Q: The target is a bacterial ubiquitin-like domain-containing protein.

Target sequence: MRVVSVEIEDVTGAKRQRADIPDDIPLKRVLTALVTKMKLPAVSPSGSPLNYQLHHKASGRSLSESDTLSNAGIRDGAVLKIHPVVVAG

Starting nanobody, numbered sequentially: EVQLVESGGGLVQPGGSLRLSCAASGFTSLSLLMSWVRQAPGKGLEWIGRILDEGTTYYNPSLQSLVTISRDNSKNTLYLQMNSLRAEDTATYYCARYRPGSSDFGYWGQGTTVTVSS

Modelled complex:
Amino acid sequence: MRVVSVEIEDVTGAKRQRADIPDDIPLKRVLTALVTKMKLPAVSPSGSPLNYQLHHKASGRSLSESDTLSNAGIRDGAVLKIHPVVVAG
Amino acid sequence: EVQLVESGGGLVQPGGSLRLSCAASGFTSLSLLMSWVRQAPGKGLEWIGRILDEGTTYYNPSLQSLVTISRDNSKNTLYLQMNSLRAEDTATYYCARYRPGSSDFGYWGQGTTVTVSS
């Protein structure tokens, strides 16, 4: 197990937060913690529920919730965009 | 300035229980992982366990039945509950954060000492 230091950036660039993340846990758990710690909204302005996805900024890849930072090849210093997605029922 | 401050140590009788606290302040990066370690006199560091921010815990198997790690995010505080304490649990207890890119700890406090003695 290693801890990877990344920059988490929201879709607007208005929030930037450095985070030290274990590289061997599912990104679903990472997202749950980040949403809480960064106080990201759980619903859209229209009231629709939101999920979040991580995108690796340098490559443009969307990272799977079932993956880990290790399996996705994310290294120290990476910038990850945290992007809201409306839950389609 | 970054700080990790452990508290709650003291003298306790064998079979007793004790809850240790760790207060974190001054960190600008989020830690999704916090750990407890201990060092008995004259020995190396022994890993007790770790907790993820969402609450998932992992324990040293040899200590799993004796310890519980918890946290209160509203207070930015980490706890270690210890039960059925034995003389061999006498040690200085530390909370710690890993150094990025490493399996080594990069930050820990001054520790809190637990002495188990009749």
């Amino acid at each position: 197990m290693r801890v990877v230091s990344v920059e988490i950036e929201d879709v607007t660039g208005a929030k930037r937060q450095r985070a030290d993340i274990p590289d061997d846990i599912p990104l679903k758990r990472v997202l749950t913690a980040l949403v809480t710690k960064m106080k990201l909204p759980a619903v859209s302005p229209s009231g629709s529920p939101l999920n979040y996805q991580l995108h690796h900024k340098a490559s443009g890849r969307s990272l799977s919730e079932s993956d880990t930072l290790s399996n996705a090849g994310i290294r120290d210093g990476a910038v990850l965009k945290i992007h809201p997605v409306v839950v389609a029922g | 300035e970054v700080q990790l401050v452990e508290s709650g140590g003291g003298l306790v009788q064998p079979g007793g229980s004790l809850r240790l606290s760790c207060a974190a302040s001054g960190f600008t990066s989020l830690s999704l992982l916090m750990s407890w370690v201990r060092q008995a006199p004259g020995k190396g560091l022994e890993w007790i366990g770790r907790i993820l921010d969402e609450g998932t815990t992992y324990y040293n198997p040899s200590l799993q039945s004796l310890v519980t790690i918890s946290r209160d995010n509203s207070k930015n505080t980490l706890y270690l509950q210890m039960n059925s304490l034995r003389a061999e649990d006498t040690a200085t207890y530390y909370c710690a954060r890993y150094r990025p890119g490493s399996s080594d700890f990069g930050y820990w406090g001054q520790g809190t000492t637990v002495t188990v003695s009749s």

A: Every structure and binding outcome here is predicted rather than measured.

Q: The first round is L30E, in the binder's CDR1. Leu30 rests against the target's Gln17, Ala19 and Lys37 and forms backbone hydrogen bonds with Arg18 and Asp20. What happens?

A: The replacement is predicted to impair binding, so the starting design remains the current lead. No reliable pose emerges, perhaps because a charged group is costly to bury where leucine sits.

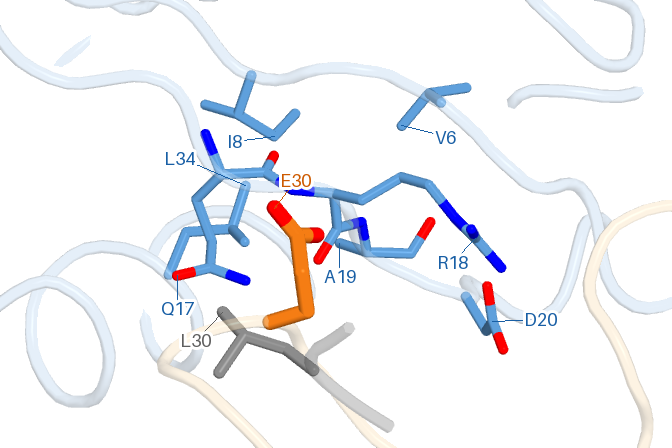
L30E overlaid on the earlier pose near target residues Gln17 to Asp20, with the old side chain gray, the new one orange and the target's residues blue. Only one of the repeated predictions is pictured each time, with dashes for its possible hydrogen bonds; the description keeps to bonds found in a majority of the models.

Q: Next door, Ser29 lies against the target's Arg18. What does S29L do?

A: It scores below the current lead and is dropped. The binder's placement becomes uncertain, so contacts offer no explanation.

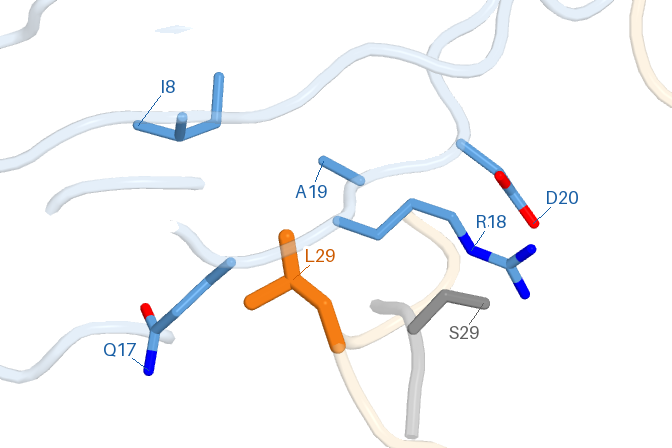
S29L beside the target's Gln17, Arg18 and Asp20.

Q: What about S31R and L32P together? Ser31 only grazes the target's Asp20 and Lys37. Leu32 pairs its backbone with target Asp20 and nestles against Ile21, Val30, Ala33 and Leu34.

A: Predicted binding is weaker, with no dependable pose, and neither is kept. Proline lacks a backbone NH and could disturb the pairing, but its effect cannot be separated from arginine's.

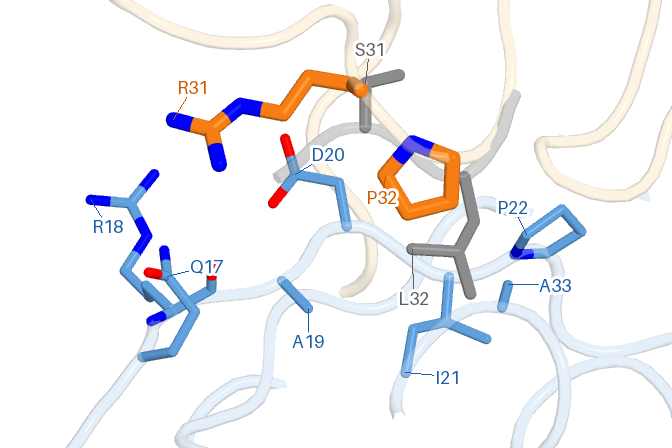
S31R and L32P overlaid on the earlier pose, near the target's Asp20, Ile21 and Ala33.

Q: This round combines L30I with L52F in CDR2. Leu30 meets the target's Gln17 to Asp20 stretch and Lys37, while Leu52 touches only its Ile25. How does the pair fare?

A: It brings a large predicted gain and becomes the current lead. Ile30 keeps leucine's contacts. Phe52 spreads over the target's Pro22, Ile25, Arg29, Val30 and Ala33, while binder Leu32 gives up Val30. The ring plausibly covers this largely nonpolar patch better, though this round alone cannot divide the credit.

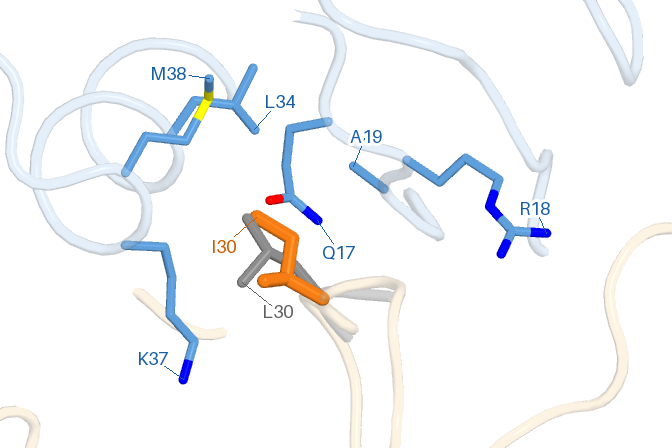
L30I among the target's Gln17, Ala19, Leu34 and Lys37.

Q: In CDR2, Glu54 forms a salt bridge with the target's Arg29. What comes of E54D?

A: It is predicted to improve binding and is carried forward. Asp54 keeps the bridge, and binder Phe52 loses touch with target Val30. A shorter side chain may hold the charge with less loss of freedom, but the contacts themselves do not explain the gain.

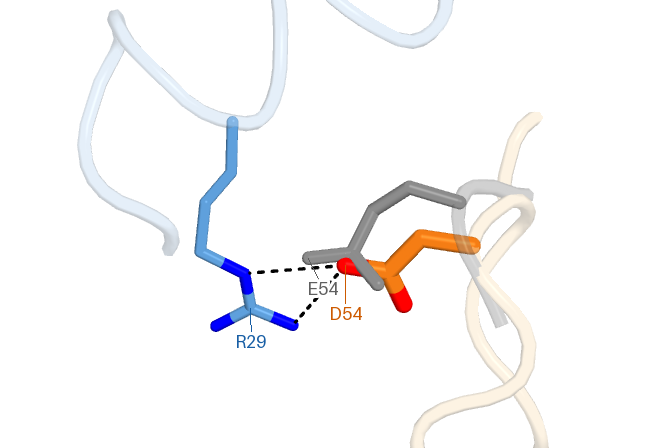
E54D next to the target's Arg29.

Q: Binder Leu32 now contacts the target's Ile21, Ala33 and Leu34, besides its backbone bond to Asp20. What about L32D?

A: That is a large predicted loss, and leucine stays. The variant has no convincing pose, probably because a carboxylate would shed water without finding a partner among those nonpolar side chains.

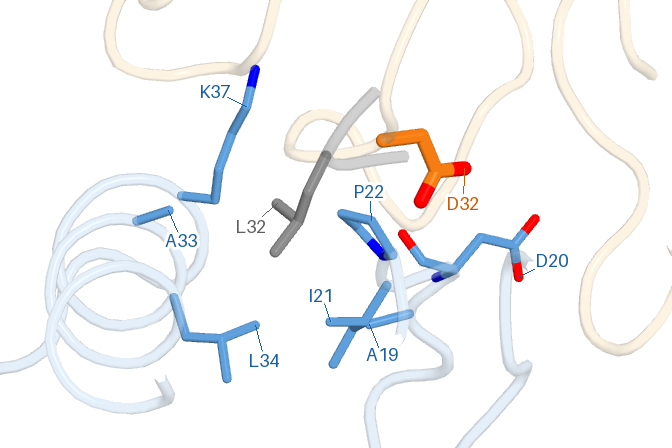
L32D overlaid on the earlier pose, near the target's Asp20, Ile21, Ala33 and Leu34.

Q: In CDR3, Ser102 shares a backbone hydrogen bond with the target's Val3. How does S102F compare?

A: It scores far below the current lead and is discarded. Phe102 lacks that bond and only brushes the target's Arg2 and Val3, while binder Phe52 loses target Ala33. The bulky ring may shift how the binder sits.

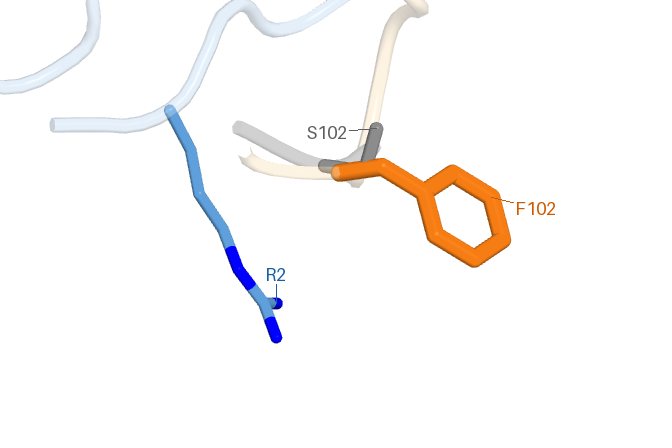
S102F beside the target's Arg2.

Q: Binder Phe52 currently covers the target's Pro22, Ile25, Arg29 and Ala33. What does adding a hydroxyl with F52Y do?

A: The variant is predicted to bind more weakly, so phenylalanine stays. Tyr52 retains only Pro22 and Ile25, although binder Leu32 picks up target Pro22 and Val30. The hydroxyl's need for room and a polar partner may keep the ring from settling against the target's helix.

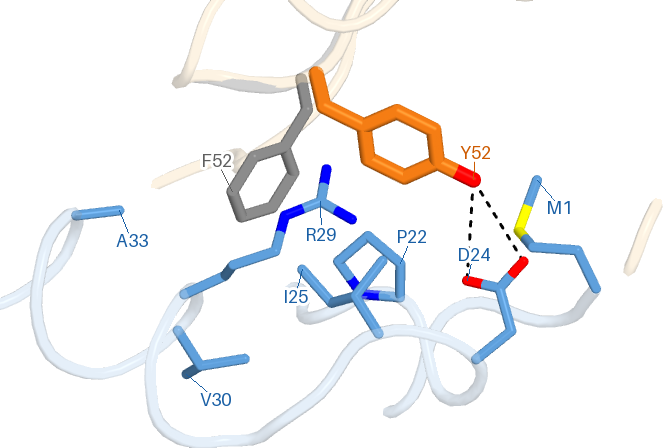
F52Y near the target's Pro22, Ile25, Arg29 and Ala33.

Q: Tyr98 in CDR3 leans on the target's Met1 and Val3. And Y98R?

A: Predicted binding is weaker, and the current lead stands. Arg98 touches Val3 but not Met1. Binder Pro100 gains contact with Val3, while Ser102 loses its backbone bond to it. Arginine probably matches these two nonpolar residues less well than a broad ring does.

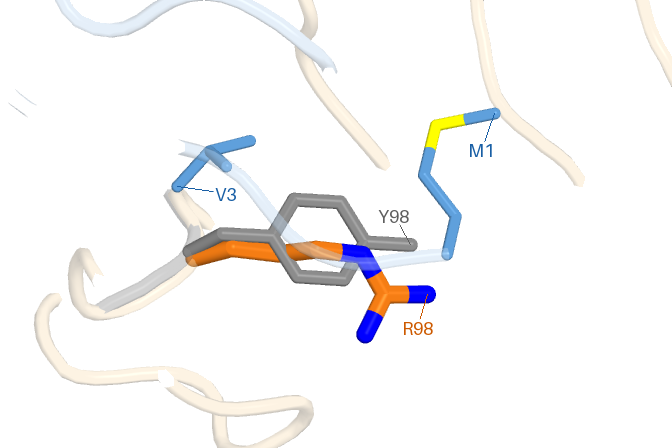
Y98R with the target's Met1 and Val3.

Q: Thr56 in CDR2 hydrogen-bonds to the target's Arg29. T56V exchanges its hydroxyl for a methyl. What follows?

A: A predicted gain, making this the current lead. Val56 rests against Arg29, and binder Phe52 regains target Val30. Arginine has a hydrocarbon stem as well as a charged tip, so with binder Asp54 already pairing the charge, a nonpolar neighbour may suit it better.

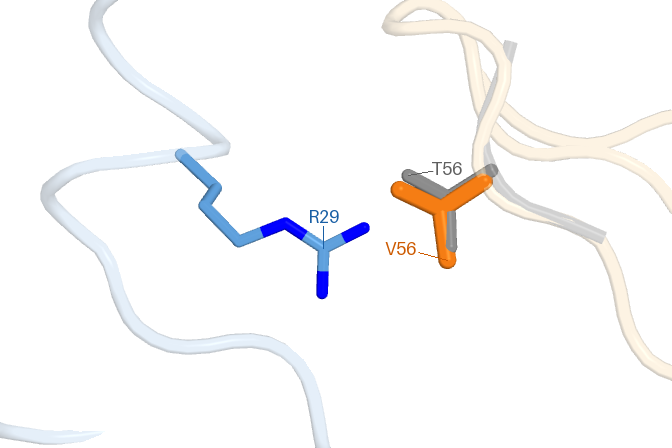
T56V beside the target's Arg29.

Q: Back at binder Ser102, with its backbone bond to target Val3, what does S102T do?

A: Predicted binding is about the same, and serine is retained. Thr102 also lacks the bond and only skims the target's Arg2 and Val3. That suggests the bond is dispensable, and that phenylalanine's trouble lies more in its bulk.

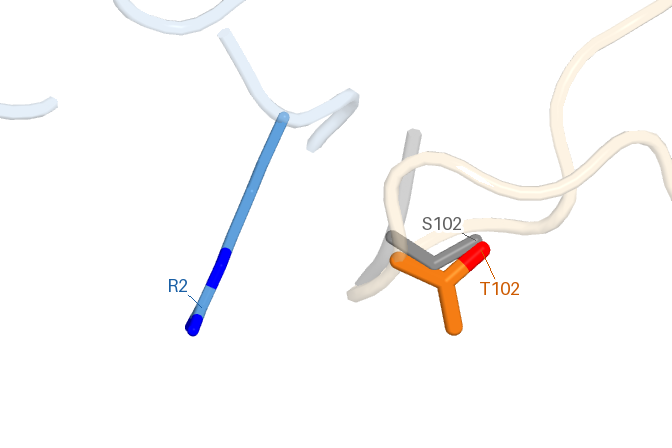
S102T near the target's Arg2.

Q: Binder Phe52 again spans the target's Pro22, Ile25, Arg29, Val30 and Ala33. How does F52H fare?

A: It is predicted to impair binding and is not kept. His52 holds only Pro22. Binder Leu32 gains target Pro22 and Val30, and binder Gly101 adds a backbone hydrogen bond to target Arg2, but these apparently cannot make up for a smaller, more polar ring.

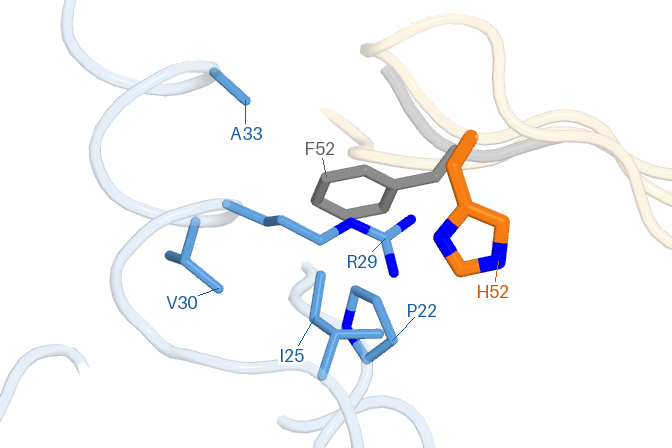
F52H near the target's Pro22, Ile25, Val30 and Ala33.

Q: What about Y98V, where the binder's tyrosine meets the target's Met1 and Val3?

A: The predicted loss is large, so Tyr98 stays. Like arginine, valine keeps Val3 and misses Met1. Nonpolar character alone seems insufficient, and the position probably needs the ring's reach and breadth.

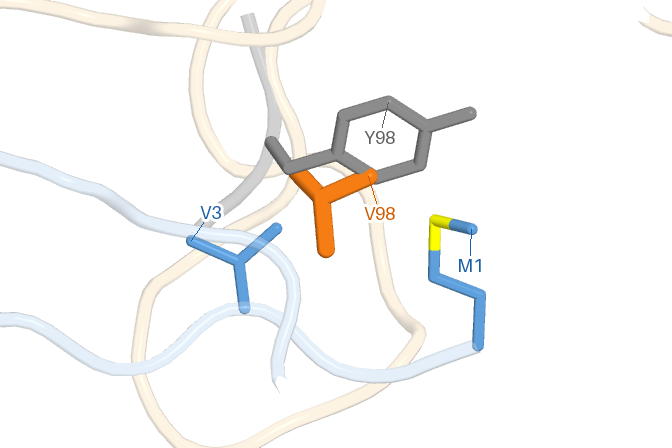
Y98V with the target's Met1 and Val3.

Q: This round pairs D54E with F105L. Asp54 bridges to the target's Arg29, while Phe105 in CDR3 has no consistent target contact. What is the result?

A: The pair scores below the current lead and is dropped. Neither new residue steadily touches the target, and binder Asp53 loses its packing and salt bridge with target Lys37. The binder's Asn73 and Ser103 newly touch target Lys37 and Met1, respectively. The loss agrees with the earlier preference for Asp54, but F105L may contribute.

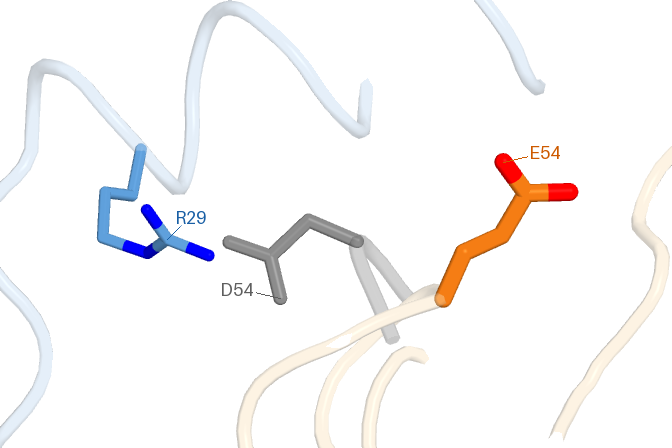
D54E next to the target's Arg29.

Q: F52L restores the binder's original leucine where the ring covers the patch from target Pro22 to Ala33. How does it compare?

A: It is predicted to bind far more weakly, and Phe52 stays. Leu52 reaches only target Ile25, while binder Leu32 recovers Val30. This isolates position 52 and suggests that phenylalanine supplies much of the earlier paired gain.

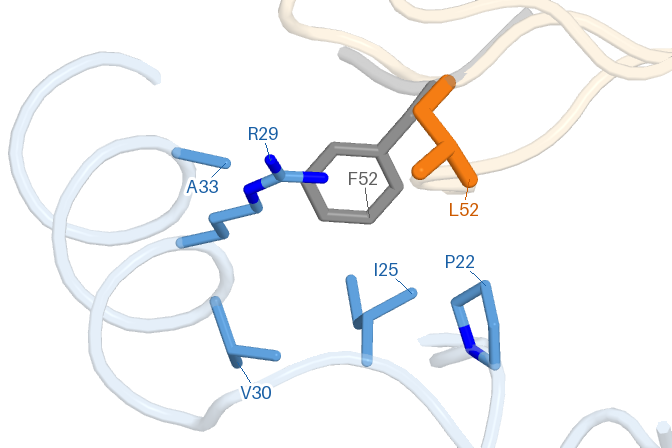
F52L near the target's Pro22, Ile25, Arg29 and Ala33.

Q: L32I moves a branch in the binder residue that bonds to target Asp20 and touches Ile21, Ala33 and Leu34. What happens?

A: Predicted binding is weaker, leaving the current lead in place. Ile32 touches the target's Ile21, Pro22, Val30 and Ala33 but loses Leu34 and the backbone bond. Binder Phe52 comes off Arg29, Val30 and Ala33, while new contacts form elsewhere with target Asp20 and Arg2. Branching near the backbone may unsettle both the pairing and the neighbouring ring.

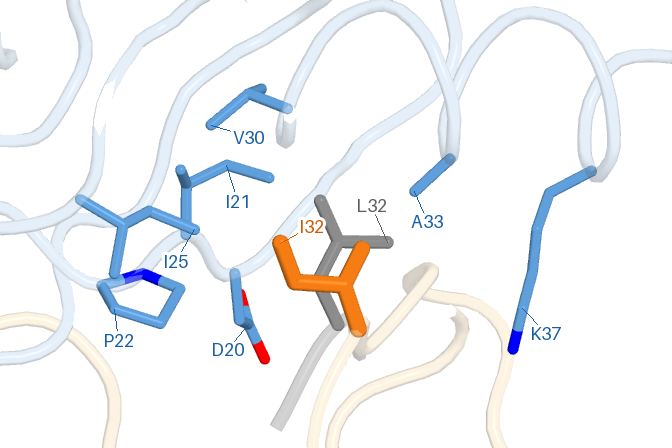
L32I among the target's Asp20, Ile21, Pro22, Val30 and Ala33.

Q: And L32H, replacing that same leucine against the target's Ile21, Ala33 and Leu34?

A: It scores far below the current lead and is set aside. No trustworthy pose emerges. As with aspartate, a polar side chain seems poorly suited to this nonpolar site.

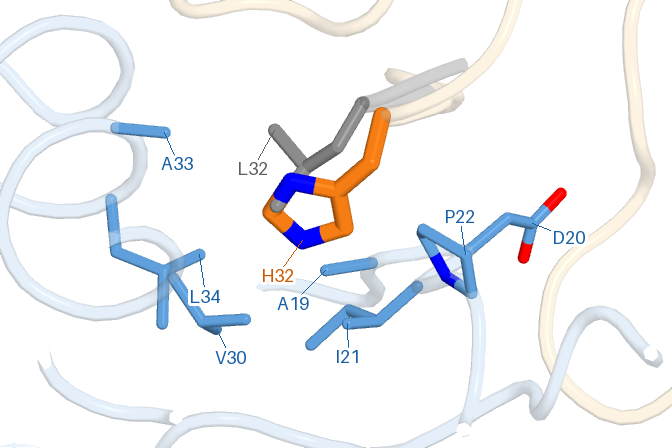
L32H overlaid on the earlier pose, near the target's Asp20, Ile21, Ala33 and Leu34.

Q: Which design is best overall?

A: The one carrying L30I, L52F, E54D and T56V. It is predicted to bind far more tightly than the start, with a confidently modelled interface.

Its sequence: EVQLVESGGGLVQPGGSLRLSCAASGFTSISLLMSWVRQAPGKGLEWIGRIFDDGVTYYNPSLQSLVTISRDNSKNTLYLQMNSLRAEDTATYYCARYRPGSSDFGYWGQGTTVTVSS

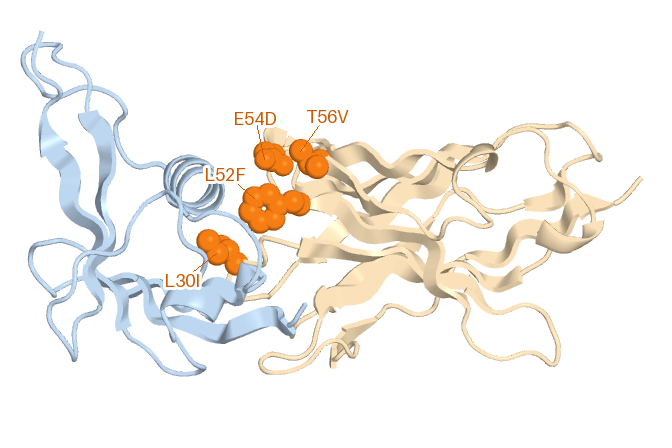
The whole final complex, with the target pale blue, the binder pale orange and side chains that differ from the start as orange spheres.

Q: What does this target want from a binder?

A: The predictions favor a CDR1 that pairs its backbone with the target's Arg18 and Asp20, with isoleucine or leucine at binder position 30 and leucine at 32. In CDR2, they favor phenylalanine at 52, reaching from target Pro22 and Ile25 onto the helix. The binder's Asp53 and Asp54 meet the charges of target Lys37 and Arg29, with nonpolar Val56 alongside that arginine. In CDR3, Tyr98 spans target Met1 and Val3, while binder Arg97 bridges to Asp20.

They argue against negative charge at binder position 30, polar or beta-branched side chains at 32, smaller or more polar ones at 52, losing the ring at 98, and bulky replacements for the serines at 29 and 102.